User: A tyrosine stands out at this site on bacterial 6-phospho-beta-glucosidase, on a helix beside an exposed strand. How does a 79-residue minibinder fit there?

The target sequence: MSQKLKVVTIGGGSSYTPELLEGFIKRYHELPVSELWLVDVEGGKAKLDIIFDLCQRMIDNAGVPMKLYKTLDRREALKDADFVTTQLRVGQLPARELDERIH

The starting binder: QEDEDDEDELYEFLEEKAEEAEEKLENGELTPFFSEDELKKAEHLSLLFDKNGNLVMIFLFPKDSKKPSPFAFDASYLQ

The two are predicted to dock like this:
């Protein structure tokens, strides 16, 4: 019995990825992610490797049957994906933040 | 080969959806998921889409927290 549910995290070499993974682990019974793919670009490989190792330890400690993958090949990751996460930096939207930055 | 085209199309489609979500944030349309105070302090969002481009979950990371908390997890589209 293998219910495959593949999630792909674009920009997976982010320091936010471990907390995202914690959310998936806590809700595993509601969304049983069987494969989580962390995808990044060549320039992010060093951080991706570090984040991958941390996330693998989190999965092992949680004991959920989630397989973790890393790749620099977006097409490989997106094949048969059921869900995809994308990343958005709010601090690059300066209109609100600049108005409130004052002292 | 057709699957490869689908994957590139999916990526491009989801980039468009992420841009739409960014506009919703700027317009205050993400308030139902988070308070205005949370949105003002947001440093980063992770957006979960299904393959049809439906936004099913948002993870918010505040800029002034020593850990990424509060971490909002909205599963309304998963039900």
């Amino acid at each position: 019995m293998s219910q495959k549910l593949k999630v792909v995290t674009i920009g997976g070499g982010s320091s936010y990825t471990p907390e995202l993974l914690e959310g998936f682990i806590k809700r595993y019974h509601e969304l049983p992610v069987s494969e989580l793919w962390l995808v990044d670009v060549e320039g992010g490989k060093a951080k991706l490797d570090i984040i991958f190792d941390l996330c693998q330890r989190m999965i092992d400690n949680a004991g959920v049957p989630m397989k973790l993958y890393k790749t620099l090949d977006r097409r490989e990751a997106l094949k048969d994906a059921d869900f995809v996460t994308t990343q958005l930096r709010v601090g690059q939207l300066p209109a609100r933040e600049l108005d409130e930055r004052i002292h | 080969q057709e699957d490869e085209d689908d994957e590139d199309e999916l990526y491009e489609f989801l980039e468009e959806k992420a841009e739409e979500a960014e506009e919703k944030l700027e317009n205050g349309e993400l308030t139902p998921f988070f308070s205005e105070d949370e949105l003002k302090k947001a440093e980063h969002l992770s957006l979960l889409f299904d393959k049809n481009g439906n936004l099913v979950m948002i993870f918010l990371f505040p800029k002034d927290s020593k850990k990424p908390s509060p971490f909002a997890f909205d599963a309304s589209y998963l039900q």

Model: That tyrosine is target Tyr16, met by binder His44 and Phe61. The binder's first strand pairs with the target's backbone from Val84 to Val90, while its helix lies alongside, reaching target Arg75 and Leu78. All structures and outcomes here come from computation, with nothing measured experimentally. Each variant mutates the baseline, the best binder so far.

User: What do Glu43→Asp, Leu45→Ile and Phe49→Leu do in the first strand?

Model: Together they are predicted to be harmful. Backbone pairing survives, and Asp43 keeps the hydrogen bond to target Tyr16. However, Ile45 loses side-chain contact with target Val90, and Leu49 with target Thr86. Thinner packing may explain the result.

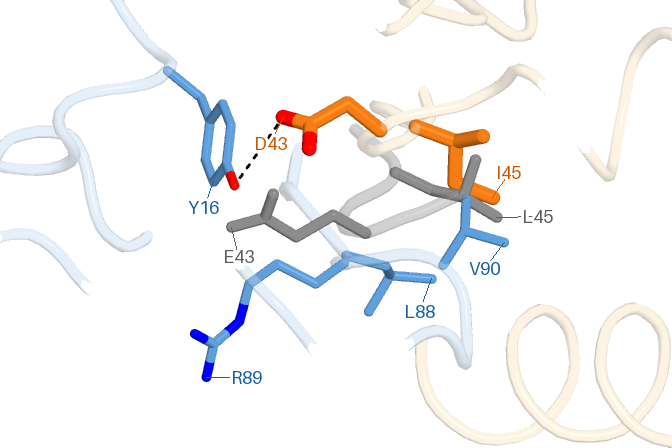
Leu45→Ile and Glu43→Asp near target Tyr16, Leu88 and Val90, with old side chains gray, new ones orange and target residues blue. Each close-up shows one of several predicted models, with close polar atoms joined by dashes; the text counts only contacts that most of the models share.

User: And His44→Trp in that strand, with Lys51→Phe in the following loop?

Model: The pair is expected to reduce affinity. Trp44 reaches target Leu88 and Arg89 but gives up histidine's hydrogen bond to Gln87. Phe51 covers target Leu78 and Ala81 through Val84, where lysine made little contact. The binder shifts, losing packing against target Val90 and Thr86, which may outweigh the new aromatic contacts.

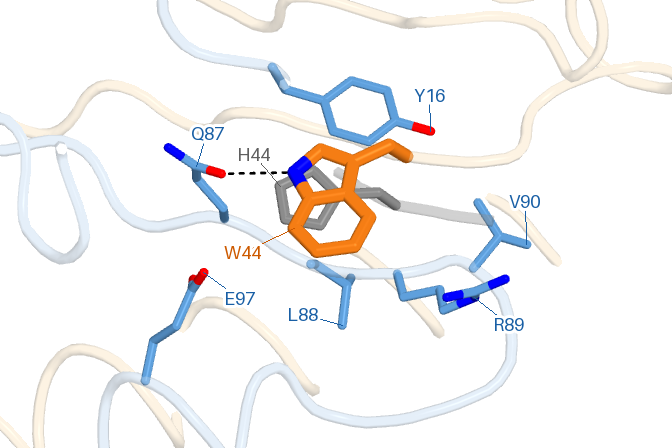
His44→Trp beside target Tyr16, Gln87, Leu88 and Arg89.

User: How about His44→Arg, Leu45→Val and Leu47→Phe, all in the first strand?

Model: This variant is predicted to be helpful and becomes the baseline. Arg44 lies against target Tyr16, Leu88 and Val90. The binder moves, so Val45 pairs with target Arg89 instead of Leu88. Phe47 keeps the backbone bond to target Thr86 and adds packing against Arg89, which also forms a salt bridge with binder Glu15. Valine and phenylalanine both suit strands, but no single mutation can take the credit.

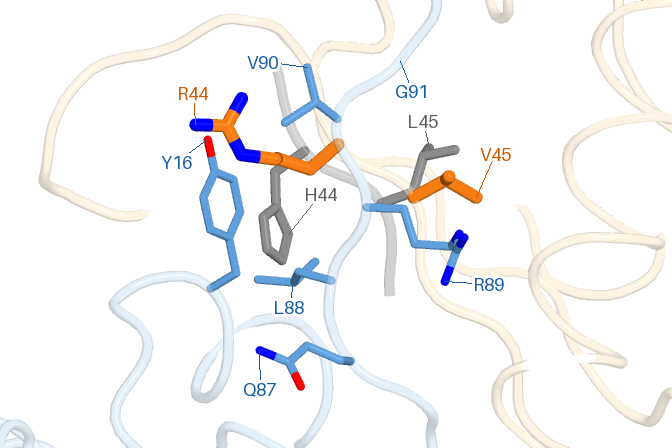
His44→Arg and Leu45→Val near target Tyr16, Leu88, Arg89 and Val90.

User: What about Leu14→Val and Glu22→Leu in the helix, plus Ser46→Ile and Asp50→Met in the first strand?

Model: These are expected to enhance affinity, and all are carried forward. Ile46 trades serine's hydrogen bond to the target backbone for packing against target Leu20, Thr85 and Gln87. Leu22 exchanges a salt bridge with target Arg89 for contact with Leu88. Val14 touches target Thr86 as well as Val84, and Met50 stays against target Phe83. The binder shifts again, restoring Val45's pairing with target Leu88. More nonpolar coverage plausibly outweighs the lost polar bonds.

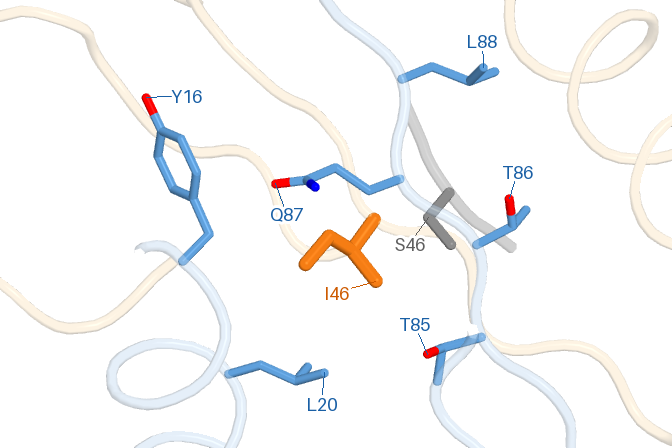
Ser46→Ile among target Leu20, Thr85, Thr86 and Gln87.

User: Suppose the helix takes Leu10→Trp and Val14→Leu.

Model: That combination is predicted to be harmful. Trp10 extends from target Leu78 to Ala81 and Val84, while Leu14 keeps target Val84 but loses Thr86. Two larger side chains a helical turn apart may crowd each other, though the contacts alone don't settle it.

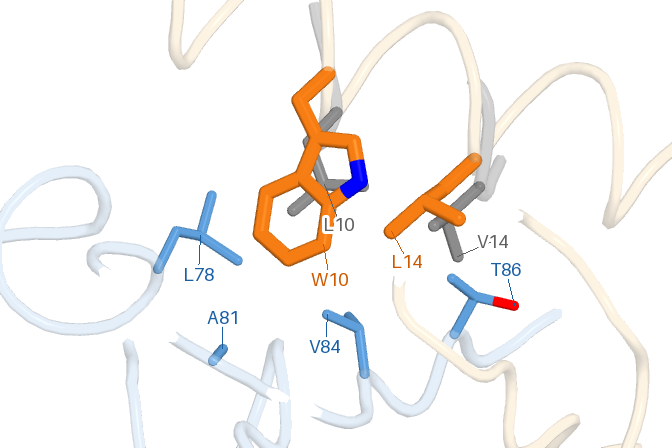
Leu10→Trp and Val14→Leu facing target Leu78, Ala81, Val84 and Thr86.

User: What happens with Glu15→Trp in the helix and Lys51→Arg in the loop?

Model: The pair is expected to enhance affinity, giving a new baseline. Glu15 only grazed target Thr86, whereas tryptophan's broad ring covers both Thr86 and Leu88. Arg51 retains the backbone bond to target Asp82 and adds a hydrogen bond to the backbone of Ala81. Either gain could offset the loss of binder Glu43's bond to target Tyr16.

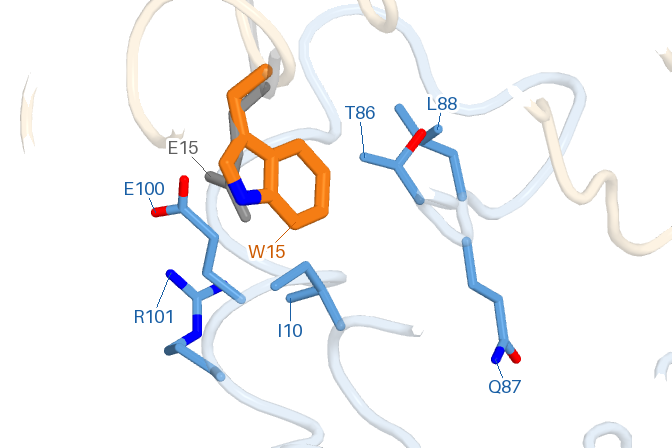
Glu15→Trp beside target Thr86 and Leu88.

User: And Arg44→Tyr with Leu48→Ser, in the first strand?

Model: A harmful effect is predicted. Tyr44 preserves the contact with target Tyr16 and the hydrogen bond to Gln87, and removes a positive charge near target Arg89. But Leu48 nestled against target Phe24, Phe83 and Thr85, which small, polar serine hardly reaches. Uncovering that hydrophobic patch is the likelier cause.

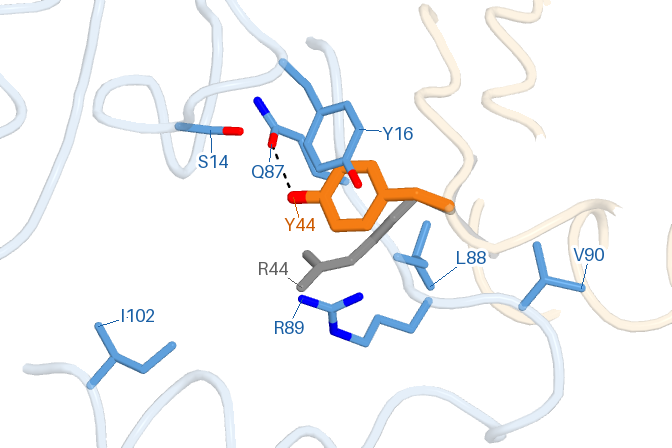
Arg44→Tyr near target Tyr16, Gln87, Leu88 and Arg89.

User: What about Glu7→Gln in the helix and Glu43→Met in the first strand?

Model: They are expected to reduce affinity sharply, and the binder can no longer be placed reliably. Glu7 lay against target Arg75, Leu78 and Lys79, and Glu43 paired with the backbone of target Val90. Both mutations remove negative charge near basic parts of the target, but that explanation is tentative without a dependable structure.

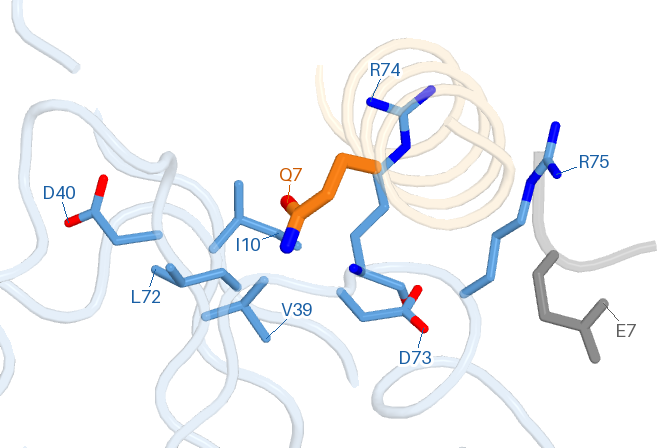
Glu7→Gln laid onto the earlier design's pose, near target Arg74 and Arg75.

User: How do Glu19→Lys in the helix and Glu43→Asp in the strand fare?

Model: They are predicted to be harmless, with no clear gain, so the baseline stays. Binder Glu19 had no consistent partner, and lysine merely brushes target Leu98. Asp43 keeps the backbone bond to target Val90 and adds a salt bridge with Arg89, which may be too exposed to contribute much.

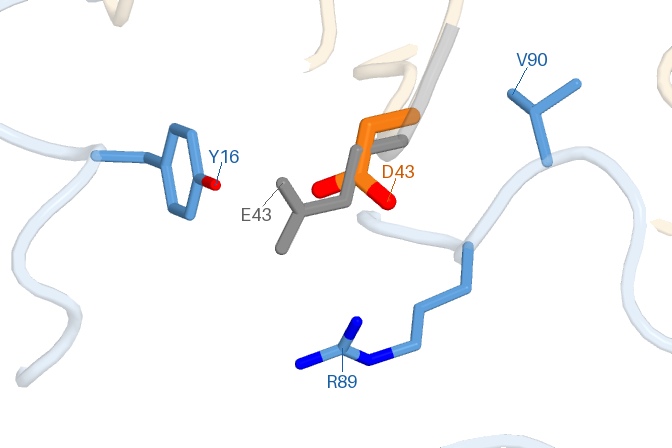
Glu43→Asp near target Tyr16, Arg89 and Val90.

User: Consider Asp8→Trp, Tyr11→Asp and Glu23→Tyr in the helix, with Ile46→Tyr in the strand.

Model: This set is predicted to be very harmful. Trp8 forfeits salt bridges to target Arg74 and Arg75. Asp11 bridges to target Arg74 but abandons Ile10 and Leu78, and Tyr23 loosens the contact with target Leu93. Tyr46 still reaches target Leu20, yet neighbouring Phe47 loses its backbone pairing with target Thr86, suggesting that the bulky ring disturbs the strand.

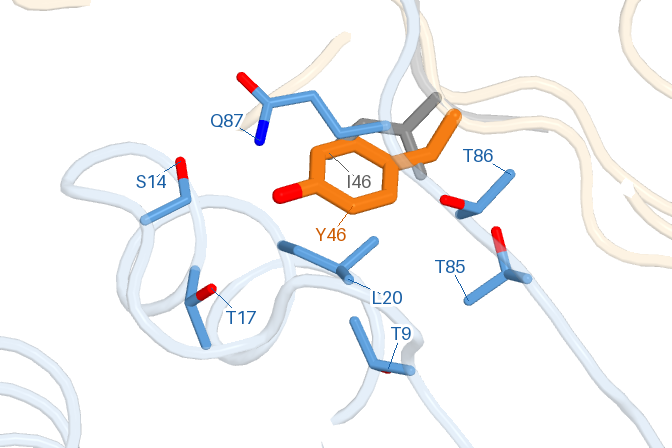
Ile46→Tyr among target Leu20, Thr85, Thr86 and Gln87.

User: What of Glu43→Asp and Phe49→Val in the first strand, with Phe59→Lys in the second?

Model: The variant is expected to reduce affinity. Asp43 and Val49 maintain their backbone bonds to target Val90 and Val84. Lys59, however, leaves target Leu20 and only skims Glu19, while binder Met57 loses target Arg27. Replacing a ring with a charge beside a hydrophobic residue is a plausible cause.

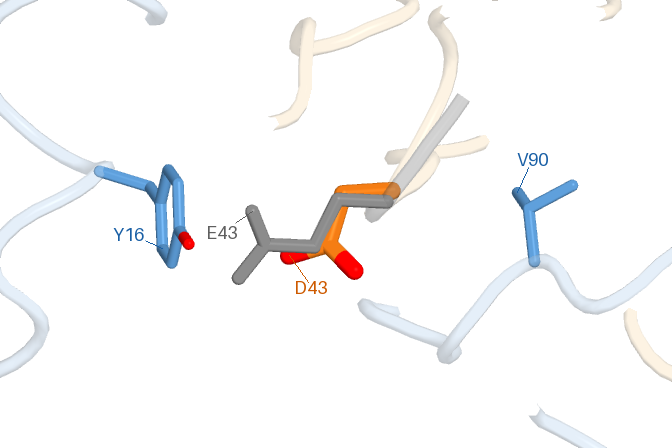
Glu43→Asp beside target Tyr16 and Val90.

User: And Tyr11→Glu in the helix, Glu43→Asp and Leu48→Ile in the strand, and Ala72→Phe in a loop?

Model: Together these are predicted to be harmful. Glu11 gains a salt bridge with target Arg74 but loses Ile10. Ile48, branched closer to the backbone than leucine, no longer reaches target Phe24. Asp43 pairs as before, and Phe72 finds no lasting partner where alanine grazed target Arg27. The new salt bridge apparently cannot replace the lost hydrophobic packing.

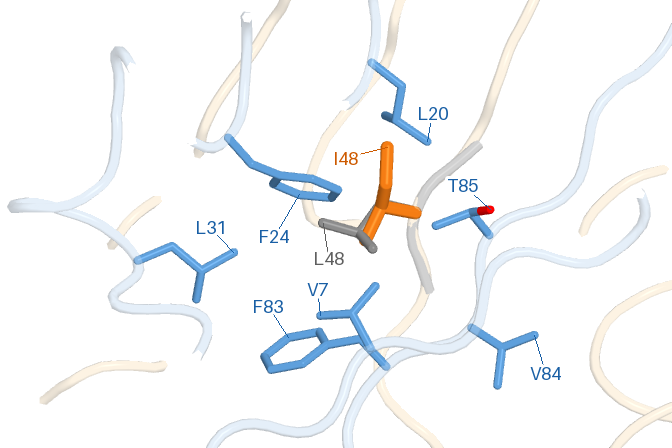
Leu48→Ile near target Phe24, Phe83 and Thr85.

User: What about Glu7→Asp in the helix, Glu43→Lys and Ile46→Val in the strand, and Leu78→Glu in the binder's tail?

Model: Reduced affinity is expected. The shorter Asp7 drops its contacts with target Arg75, Leu78 and Lys79, and Val46 loses target Thr85. Lys43 keeps its backbone bond but brings positive charge toward target Arg89. Binder Glu78 leaves target Glu30, perhaps through repulsion. Any of these could contribute.

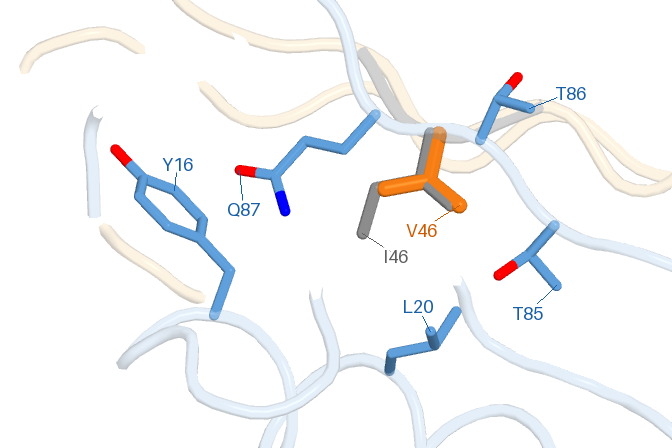
Ile46→Val near target Leu20, Thr85 and Gln87.

User: How about Asp5→Ser, just before the helix, and Met50→Asn in the first strand?

Model: Both together are predicted to be harmless, leaving the baseline in place. Ser5 gives up a salt bridge with target Arg75, possibly a redundant one given nearby binder Asp8. Asn50 rests against target Phe83, as methionine and aspartate did, so this position seems to accept polar side chains.

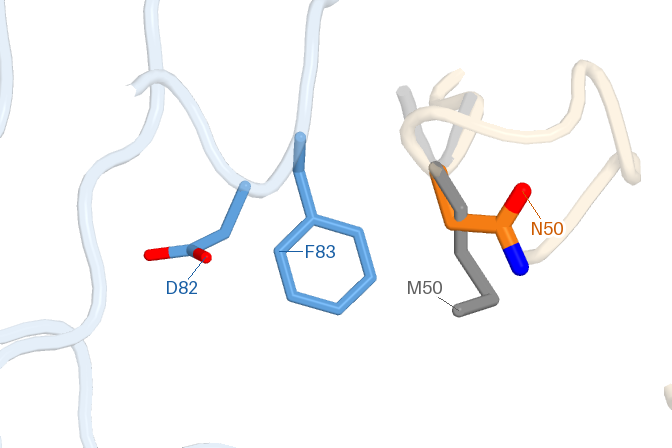
Met50→Asn beside target Asp82 and Phe83.

User: And Asp5→Ser with Leu25→Met in the helix, Phe49→Leu in the first strand and Met57→Ala in the second?

Model: Affinity is expected to stay about the same, and none is kept. Ser5 again loses the bridge to target Arg75, while Leu49 preserves backbone pairing. Ala57 gives up target Arg27 and Leu31, but binder Phe73 picks up Leu31. Similarly, Met25 reaches target Val90 as binder Leu22 leaves it. These exchanges may cancel out.

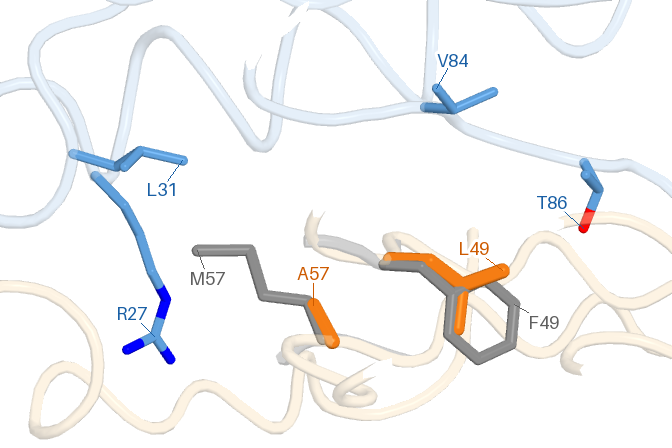
Phe49→Leu and Met57→Ala with target Arg27, Leu31, Val84 and Thr86.

User: What do Glu16→Lys in the helix and Phe71→Leu in a loop do?

Model: They are predicted to be harmless but bring no benefit, so the baseline holds. Neither side chain at binder position 16 engages the target, and Leu71 loses only a glancing contact with target Arg27. Both positions appear peripheral.

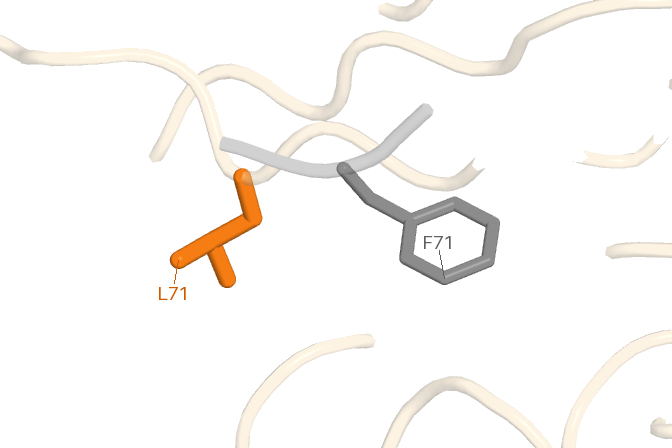
Phe71→Leu, with the old binder laid onto the new pose and no target residue close enough to draw.

User: What about Tyr11→Gly in the helix, with Glu43→Trp and Phe49→Met in the first strand?

Model: A large reduction in affinity is expected, and no trustworthy binding arrangement emerges. Glycine removes the ring that met target Ile10, Arg74 and Leu78, and tends to destabilize helices. The other mutations alter residues that paired with target Val90 and Val84, so the blame cannot be apportioned.

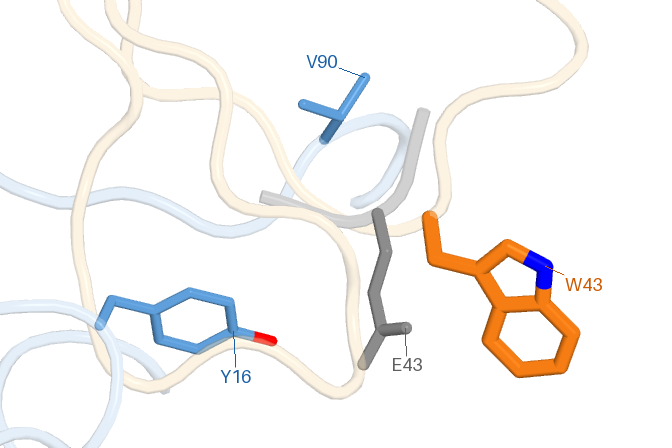
Glu43→Trp laid onto the earlier design's pose, near target Tyr16 and Val90.

User: And Phe47→Gln in the first strand, with Leu78→His in the binder's tail?

Model: This pair is predicted to be strongly harmful, leaving the binder's placement uncertain. Phe47 paired with target Thr86 and leaned against Leu88, while binder Leu78 touched target Glu30. A polar side chain in the middle of the paired strand may undermine packing, though His78 could also matter.

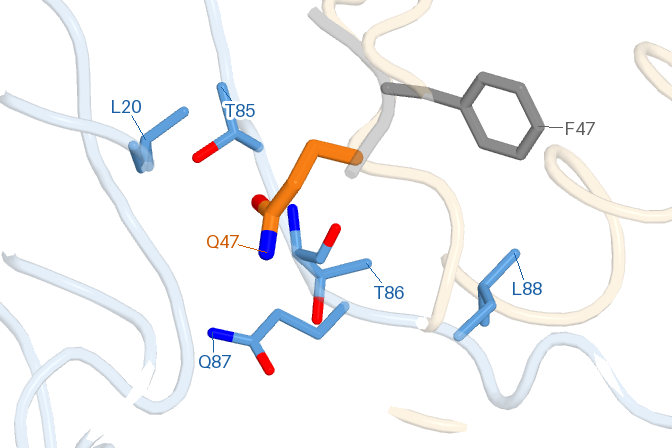
Phe47→Gln near target Thr86, Gln87 and Leu88.

User: Which design comes out best overall?

Model: The baseline established by Glu15→Trp and Lys51→Arg, which also carries Leu14→Val, Glu22→Leu, His44→Arg, Leu45→Val, Ser46→Ile, Leu47→Phe and Asp50→Met. Its interface is modelled with confidence, and it is predicted to be far better than the start.

Its sequence: QEDEDDEDELYEFVWEKAEEALEKLENGELTPFFSEDELKKAERVIFLFMRNGNLVMIFLFPKDSKKPSPFAFDASYLQ

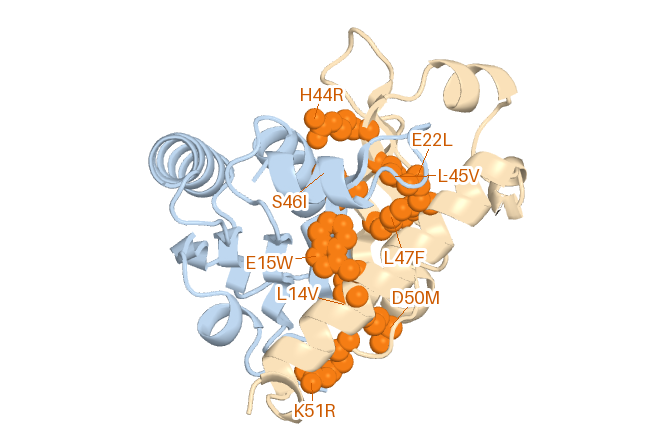
The whole final complex, with the target pale blue, the binder pale orange and side chains that differ from the start as orange spheres.

User: So what does this target want from a binder?

Model: The predictions favor a strand paired with the target's backbone from Asp82 to Val90, with hydrophobic packing on both faces. On one face, binder Ile46, Leu48 and Phe59 cover target Leu20, Phe24 and Phe83, with Arg44 beside target Tyr16 and Gln87. On the other, binder Val14, Trp15, Leu22, Val45 and Phe47 cover target Val84, Thr86, Leu88 and Val90.

They also favor an aromatic residue at binder position 11 against target Ile10 and Leu78, acidic Glu7 and Asp8 near target Arg74 and Arg75, an acidic residue at binder 43, and Arg51 bonding to the target backbone. Binder positions 5, 16, 19, 50 and 71 look tolerant.

Because the mutations came in groups, these preferences are inferences. The predictions argue against polar replacements at binder 47, 48 and 59, shrinking or greatly enlarging Ile46, enlarging 10 and 14 together, removing the acids facing the target's arginines, and trading Tyr11's ring for a salt bridge.